Sculpting a minibinder for a resolvase helix-turn-helix protein

The target is a resolvase HTH domain-containing protein from Alphaproteobacteria, possibly just one domain of it.

Target sequence: MTQYDPAPAIALIASIQTQLDRLKALVQTSQATPDPKDARNKLPDGKLTPRGVEVCYRLFDAGKTRYAVSEAMGISYGAATYRYGAWEKEGGPDREKQPLA

Starting minibinder: MSREEVLRIMEEYKDIFVEEIRKEVKSKEKLEKAVEMMADIVEDFKKNPEEGEYLLDATEEEIERMFRDSFEDILREVS

Folding the sequences together gives this model.
Amino acid sequence: MTQYDPAPAIALIASIQTQLDRLKALVQTSQATPDPKDARNKLPDGKLTPRGVEVCYRLFDAGKTRYAVSEAMGISYGAATYRYGAWEKEGGPDREKQPLA
Amino acid sequence: MSREEVLRIMEEYKDIFVEEIRKEVKSKEKLEKAVEMMADIVEDFKKNPEEGEYLLDATEEEIERMFRDSFEDILREVS
Repeated sequence: MTQYDPAPAIALIASIQTQLDRLKALVQTSQATPDPKDARNKLPDGKLTPRGVEVCYRLFDAGKTRYAVSEAMGISYGAATYRYGAWEKEGGPDREKQPLA
Repeated sequence: MSREEVLRIMEEYKDIFVEEIRKEVKSKEKLEKAVEMMADIVEDFKKNPEEGEYLLDATEEEIERMFRDSFEDILREVS
């Protein structure tokens, strides 16, 4: 009498779930919210570096208002407003995110 | 549009929404902050020509929307 043994398939399912959890954790780590006060975000004159622009966009991704972003990044409300407009034009939360340098 | 045309439109809508802020905000301290925030939109366009470059391709309606959205955002924070 031959019976199908489901144990190997169940074990494989568990392994796949574990690997998906690991991949999820890696993705979440790369998506971690950066420090808006990081010195690398701004030039001495207060203009945003490319890193600072992406940090600003990630705050907008998280739903922060232009006011909240201006306070968090230490930039003027006008600067935050222009970053918001640029973020929208690039696709908002669906944009292609840039690595932080 | 030229930068001069965009700036003219921005100054017009800034003045309109500053007057609306004066009607809505009673605290002197909060009013001063709200007006400063609205003015920063225009001042930063003047100081940093590359930041608002995408507005050269905008319609007047899109510029008005930017100021209206900013007005609503500012009122939410100072009210």

Every structure and outcome here is a computer prediction rather than a laboratory measurement.

The first step is D40F+E51V. Binder Asp40, in helix 2, grazes target Ser76, Tyr77 and Gly78, while the binder's loop residue Glu51 brushes target Tyr82 and Arg83. The variant is predicted to bind far less strongly than the starting design. Phe40 hardly reaches Gly78, and Val51 rests against Tyr82. Trading acids for greasy side chains may suit this partly polar surface poorly, though either mutation could be responsible.

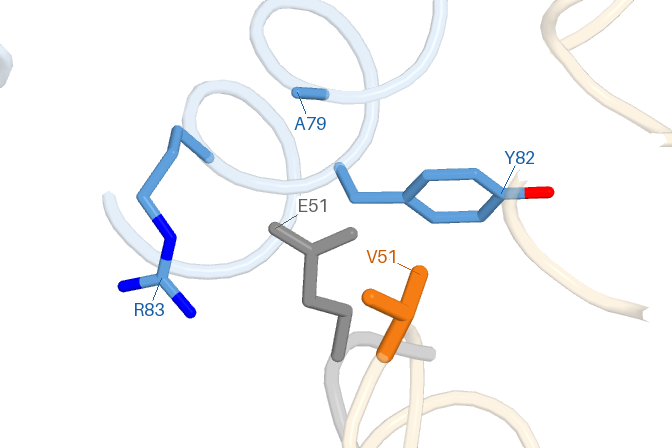
E51V near target Ala79, Tyr82 and Arg83, with the old side chain gray, the new one orange and the target's residues blue. In every panel, a dashed line is a polar contact in that particular model; some don't hold up in repeat predictions, and the text doesn't count them.

Next comes F45Y+D69S. Binder Phe45, in helix 2, leans on target Tyr82, and Asp69, in helix 4, hydrogen-bonds through its backbone to target Arg66. Benchmarked against the starting design, this variant ranks higher for predicted binding, and both mutations carry forward. Tyr45 keeps the ring contact, Ser69 adds a side-chain hydrogen bond to Arg66, and binder Met10 now touches Tyr82. The added bond plausibly helps, but the credit cannot be divided.

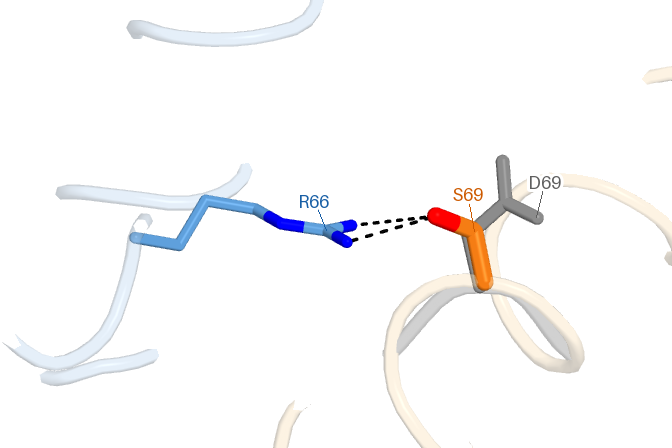
D69S beside target Arg66.

In I41V+S69N, binder Ile41 of helix 2 starts out against target Tyr77 and Tyr82, with a backbone hydrogen bond to the latter, while Ser69 holds Arg66. The pair makes predicted binding weaker than in the best design so far. Both backbone bonds survive, but the shorter valine stops packing against Tyr82 and Asn69 lacks serine's side-chain bond. Either loss could matter.

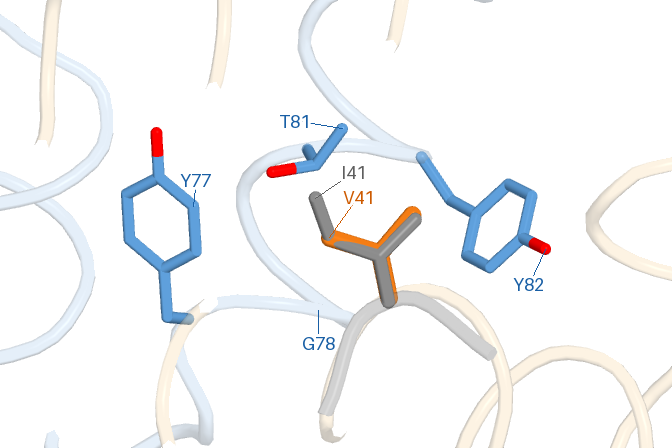
I41V among target Tyr77, Gly78, Thr81 and Tyr82.

E51A changes binder Glu51, which in the best design so far forms a salt bridge with target Arg83. It seems from the model that this variant binds much less strongly. No reliable binding arrangement emerges, so its contacts cannot be read. Alanine cannot pair with arginine, and since valine here also featured in a steep drop, the negative charge probably matters.

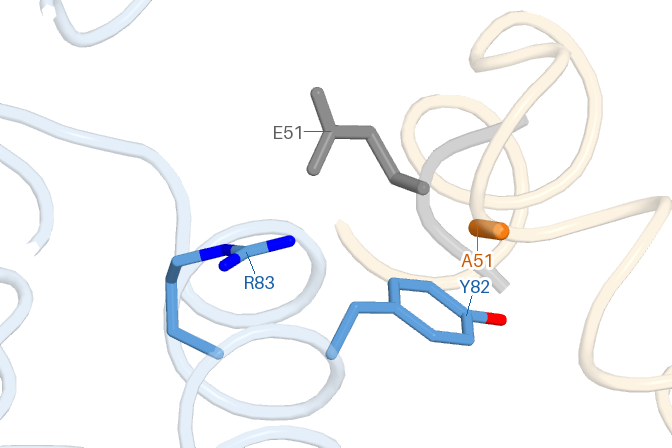
E51A, overlaid on the earlier design's pose, near target Tyr82 and Arg83.

M10Q alters helix 1, where binder Met10 lies against target Tyr82. Set against the best design so far, the variant ranks higher for computed binding, and Gln10 stays. It hydrogen-bonds to Tyr82. Glutamine has about the reach of methionine but ends in an amide, likely a better partner for the polar side of a tyrosine.

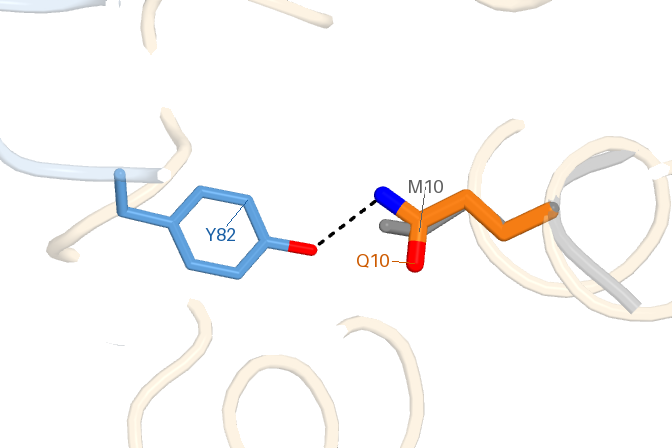
M10Q next to target Tyr82.

The next step, M37R, replaces a helix 2 methionine nestled against target Tyr67 and Tyr77. The mutation makes modelled binding weaker. Arg37 touches both rings too, and binder Asp73 gains contact with target Arg66, so the contacts do not explain the decline. Perhaps a charge is costly to shelter between these rings.

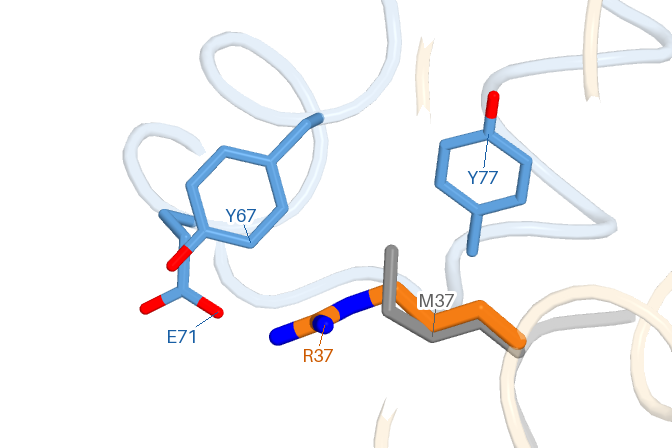
M37R with target Tyr67, Glu71 and Tyr77.

Then comes D44N+N48G. Binder Asp44, in helix 2, sits against target Gly78 and hydrogen-bonds to Ser76 and the Ala79 backbone, while the binder's loop residue Asn48 skims target Lys47. The variant appears in the prediction to bind less strongly than the best design so far. Asn44 keeps the Ser76 bond but merely rests against Ala79, and Gly48 has no lasting contact. Binder Lys33 and Asp40 pick up hydrogen bonds, but Glu51 loses its salt bridge and binder Ser70 and Asp73 stop packing against target Tyr77. A carboxylate may be the better acceptor for the Ala79 backbone, although glycine could also loosen the loop.

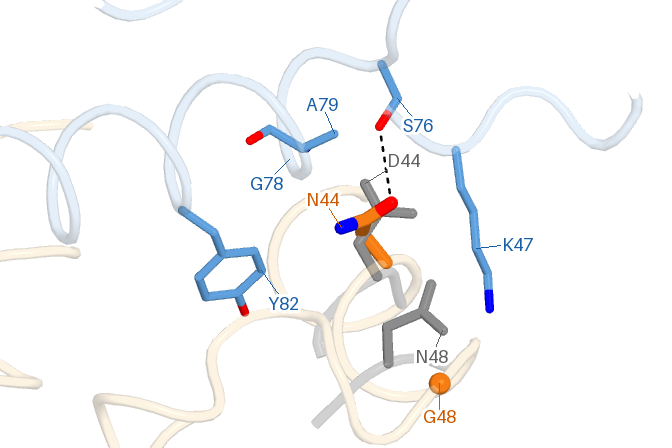
D44N+N48G near target Lys47, Ser76, Gly78, Ala79 and Tyr82.

Q10A+Y54Q changes binder Gln10, bonded to target Tyr82, and Tyr54 in helix 3, which bonds to the Tyr82 backbone and lies across target Gly85, Ala86 and Lys89. Compared with the best design so far, it ranks lower for predicted binding. Ala10 loses touch with the target, and Gln54 retains the backbone bond without the packing. Some contacts form elsewhere, while binder Ser70 and Asp73 loosen their hold. Small glycine and alanine residues leave a flat patch that probably favors a ring, though losing Gln10 may also hurt.

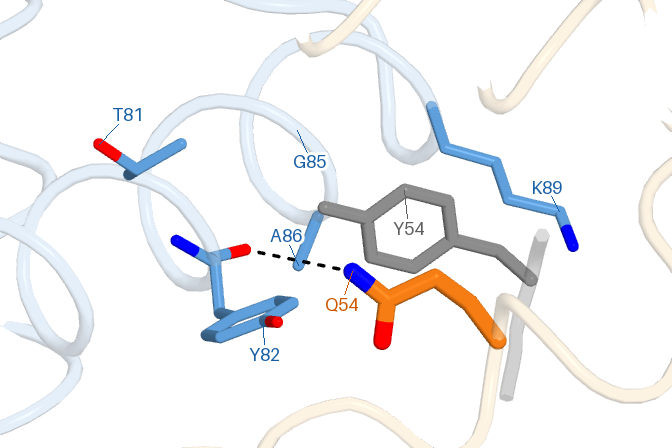
Y54Q beside target Thr81, Tyr82, Gly85, Ala86 and Lys89.

With I41F+N48E we return to binder Ile41, now fitted against target Tyr77, Thr81 and Tyr82, and Asn48, at the fringe of target Lys47. These mutations make computed binding far weaker. Glu48 touches Lys47 without forming a salt bridge. Phe41 gives up Tyr77 and the backbone bond to Tyr82, while binder Met66 loses Thr81 and Asp73 no longer packs against Tyr77. Together with the valine variant, this suggests a space sized for isoleucine, though neither substitution is tested alone.

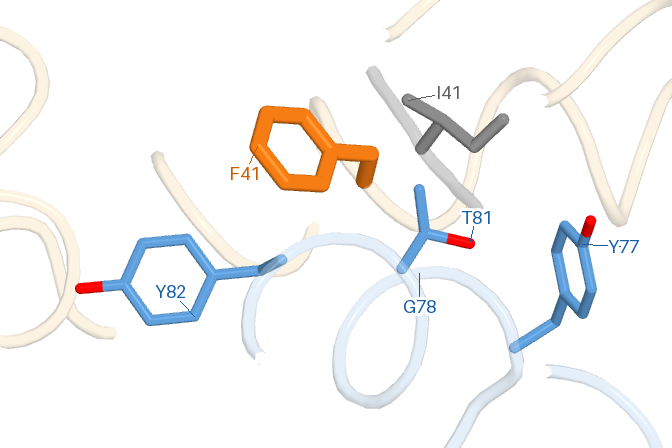
I41F among target Tyr77, Gly78, Thr81 and Tyr82.

Y54D+S70K swaps binder Tyr54, on its flat patch, and Ser70 in helix 4, which hydrogen-bonds to target Arg66 and touches Tyr77. The model suggests that this variant binds far less strongly than the best design so far. Asp54 scarcely reaches target Tyr82, and Lys70 keeps Tyr77 but drops the Arg66 bond. The binder shifts, breaking the links from its Asp44 to target Ala79 and its Glu51 to Arg83. Removing the ring and placing a positive charge beside an arginine are both plausible causes.

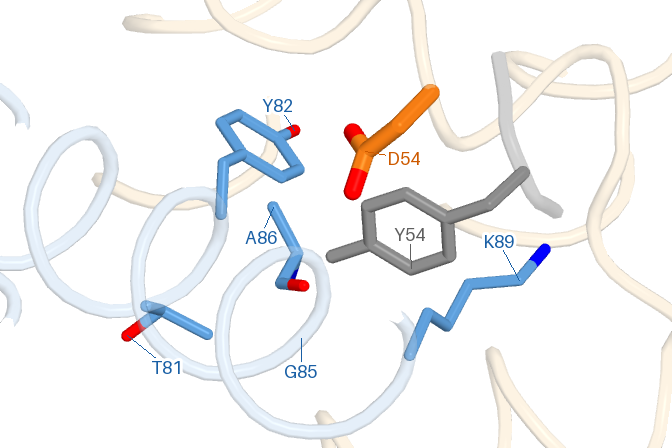
Y54D beside target Thr81, Tyr82, Gly85, Ala86 and Lys89.

In Y45R+D73G, the outgoing binder residues are Tyr45, against target Tyr82, and Asp73 of helix 4, which both touches and hydrogen-bonds to target Tyr77. Next to the best design so far, the variant ranks much lower for modelled binding. Arg45 still meets Tyr82, but Gly73 holds nothing and binder Ser70 slips off Tyr77. New bonds from binder Lys33 and Glu77 to target Tyr67 and Thr65, respectively, evidently do not compensate. Glycine removes a partner for Tyr77 and may destabilize the helix, though the arginine could share the blame.

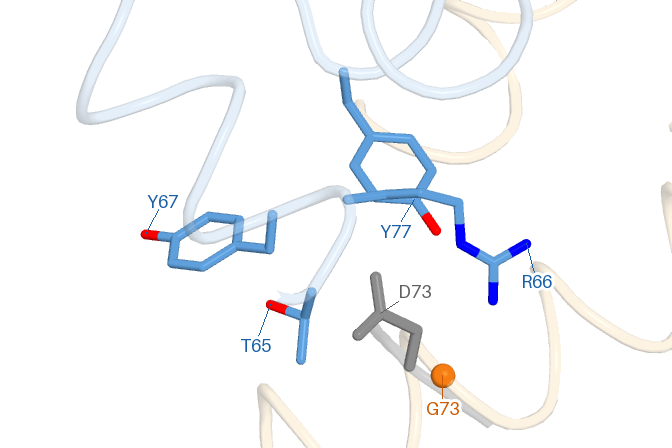
D73G near target Thr65, Arg66, Tyr67 and Tyr77.

N48A trims binder Asn48, which only glances off target Lys47. It makes essentially no difference to predicted binding and is not kept. Ala48 has no stable contact, and binder Lys33 gains a bond to target Tyr67. The asparagine seems dispensable, which hints that the partner mutations mattered more in the earlier pairs involving this position.

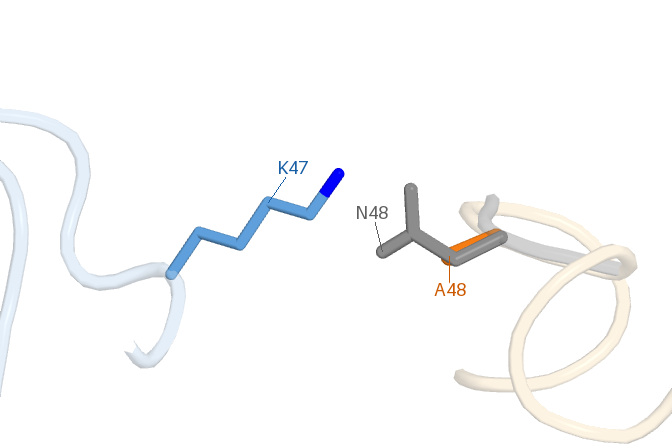
N48A near target Lys47.

S70T adds a methyl group to binder Ser70, the neighbor of target Arg66 and Tyr77. The variant is expected to bind less strongly than the best design so far. Thr70 preserves serine's contacts, but binder Asp73 moves its packing from Tyr77 to Arg66. The branched side chain may crowd this corner, though the contacts offer only a faint clue.

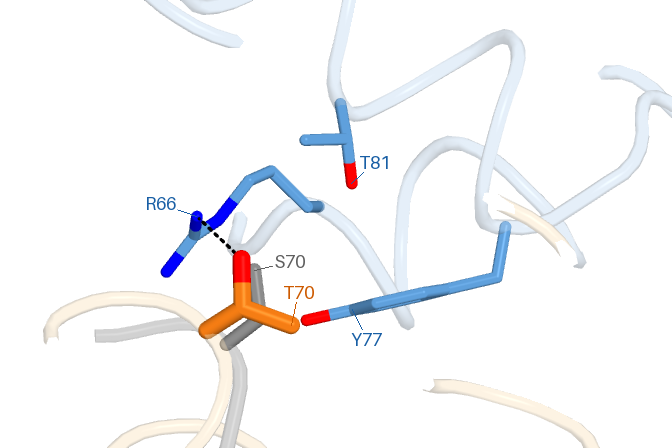
S70T with target Arg66, Tyr77 and Thr81.

S69D+I74E edits helix 4, where binder Ser69 bonds to target Arg66 and Ile74 lies against target Tyr77. Benchmarked against the best design so far, it ranks lower for computed binding. Glu74 is busy, forming a salt bridge with Arg66 and hydrogen bonds to target Thr65 and the Arg66 and Tyr67 backbones. However, Asp69 nearly loses Arg66, binder Ser70 switches its bond to Tyr77, and Asp73 lets go of that ring. The new polar contacts apparently fail to repay the disruption of the existing ones.

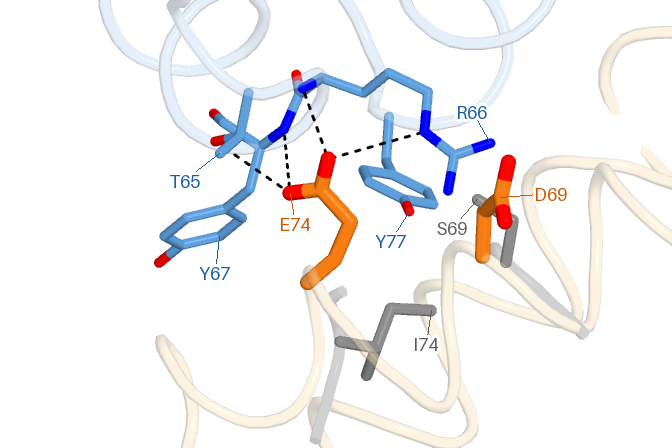
I74E and S69D near target Thr65, Arg66, Tyr67 and Tyr77.

Y45F+M66L involves binder Tyr45, against target Tyr82, and Met66 in helix 4, against target Thr81. The pair makes predicted binding much weaker. Phe45 keeps its contact, and binder Leu66, Tyr54 and Leu55 all gain packing against Tyr82, but Ser70 and Asp73 lose theirs against target Tyr77. The contacts do not readily explain so large a drop. Branched leucine may reposition helix 4, or the hydroxyl of Tyr45 may matter.

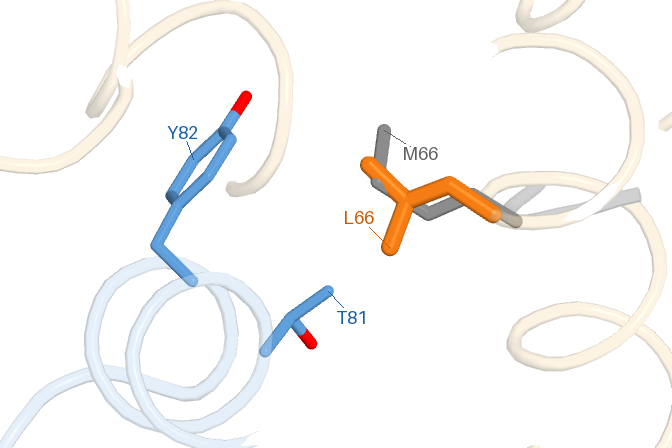
M66L beside target Thr81 and Tyr82.

D40S+G52A changes binder Asp40, lightly touching target Ser76, Tyr77 and Gly78, and the binder's loop residue Gly52, just within reach of target Tyr82. In the model, this variant seems to bind more strongly than the best design so far, and both mutations are kept. Ser40 hydrogen-bonds to the Gly78 backbone, and Ala52 settles against Tyr82. Each is small enough to add a contact, probably without crowding its neighbors, and either or both may account for the gain.

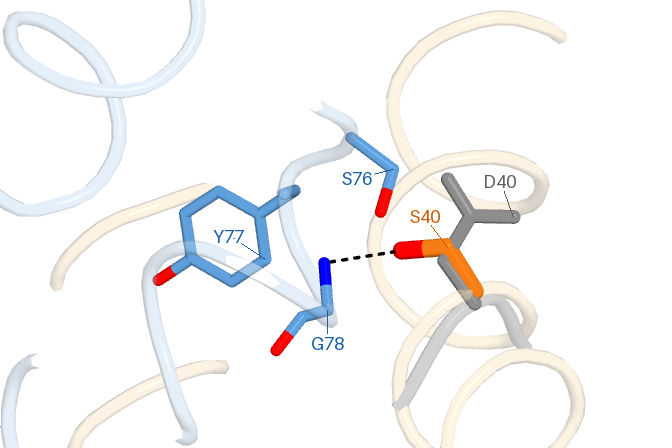
D40S near target Ser76, Tyr77 and Gly78.

The best design overall carries M10Q+D40S+F45Y+G52A+D69S. It is predicted to bind far more strongly than the starting design, with a confidently modelled interface.

Final minibinder: MSREEVLRIQEEYKDIFVEEIRKEVKSKEKLEKAVEMMASIVEDYKKNPEEAEYLLDATEEEIERMFRSSFEDILREVS

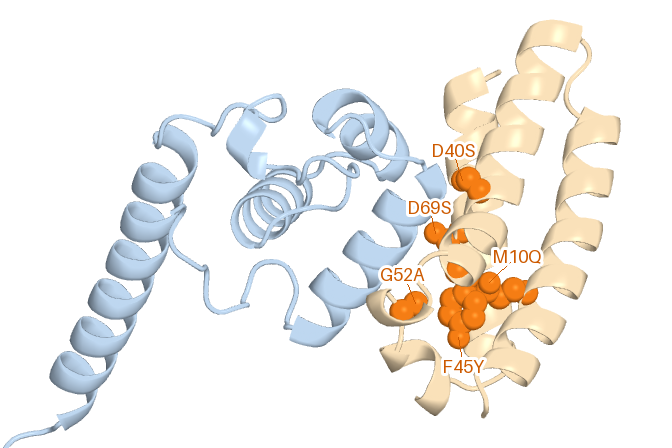
The whole final complex, with the target pale blue, the binder pale orange and the side chains that differ from the start as orange spheres.

The predictions favor a binder that wraps the target's exposed tyrosines. Around target Tyr82, they prefer isoleucine at binder position 41, tyrosine at 45, alanine at 52 and a hydrogen-bonding glutamine at 10, supported by Leu55 and Met66. Binder Tyr54 covers the flat patch at target Gly85 and Ala86. Target Tyr67 and Tyr77 suit the hydrophobic Met37, with Ile74 and the hydrogen-bonding Asp73 also holding Tyr77.

At the polar sites, the predictions favor an acid at binder position 51 for target Arg83, Asp44 and Ser40 for the stretch from target Ser76 to Ala79, and small serines at 69 and 70 for target Arg66. Binder position 48 tolerates alanine. Several of these preferences rest on paired mutations, but the changes to avoid appear to be removing the Glu51 charge or the Tyr54 ring, resizing Ile41, enlarging Ser70, putting a charge at 37, and gaining new contacts at the expense of the hold on Tyr77.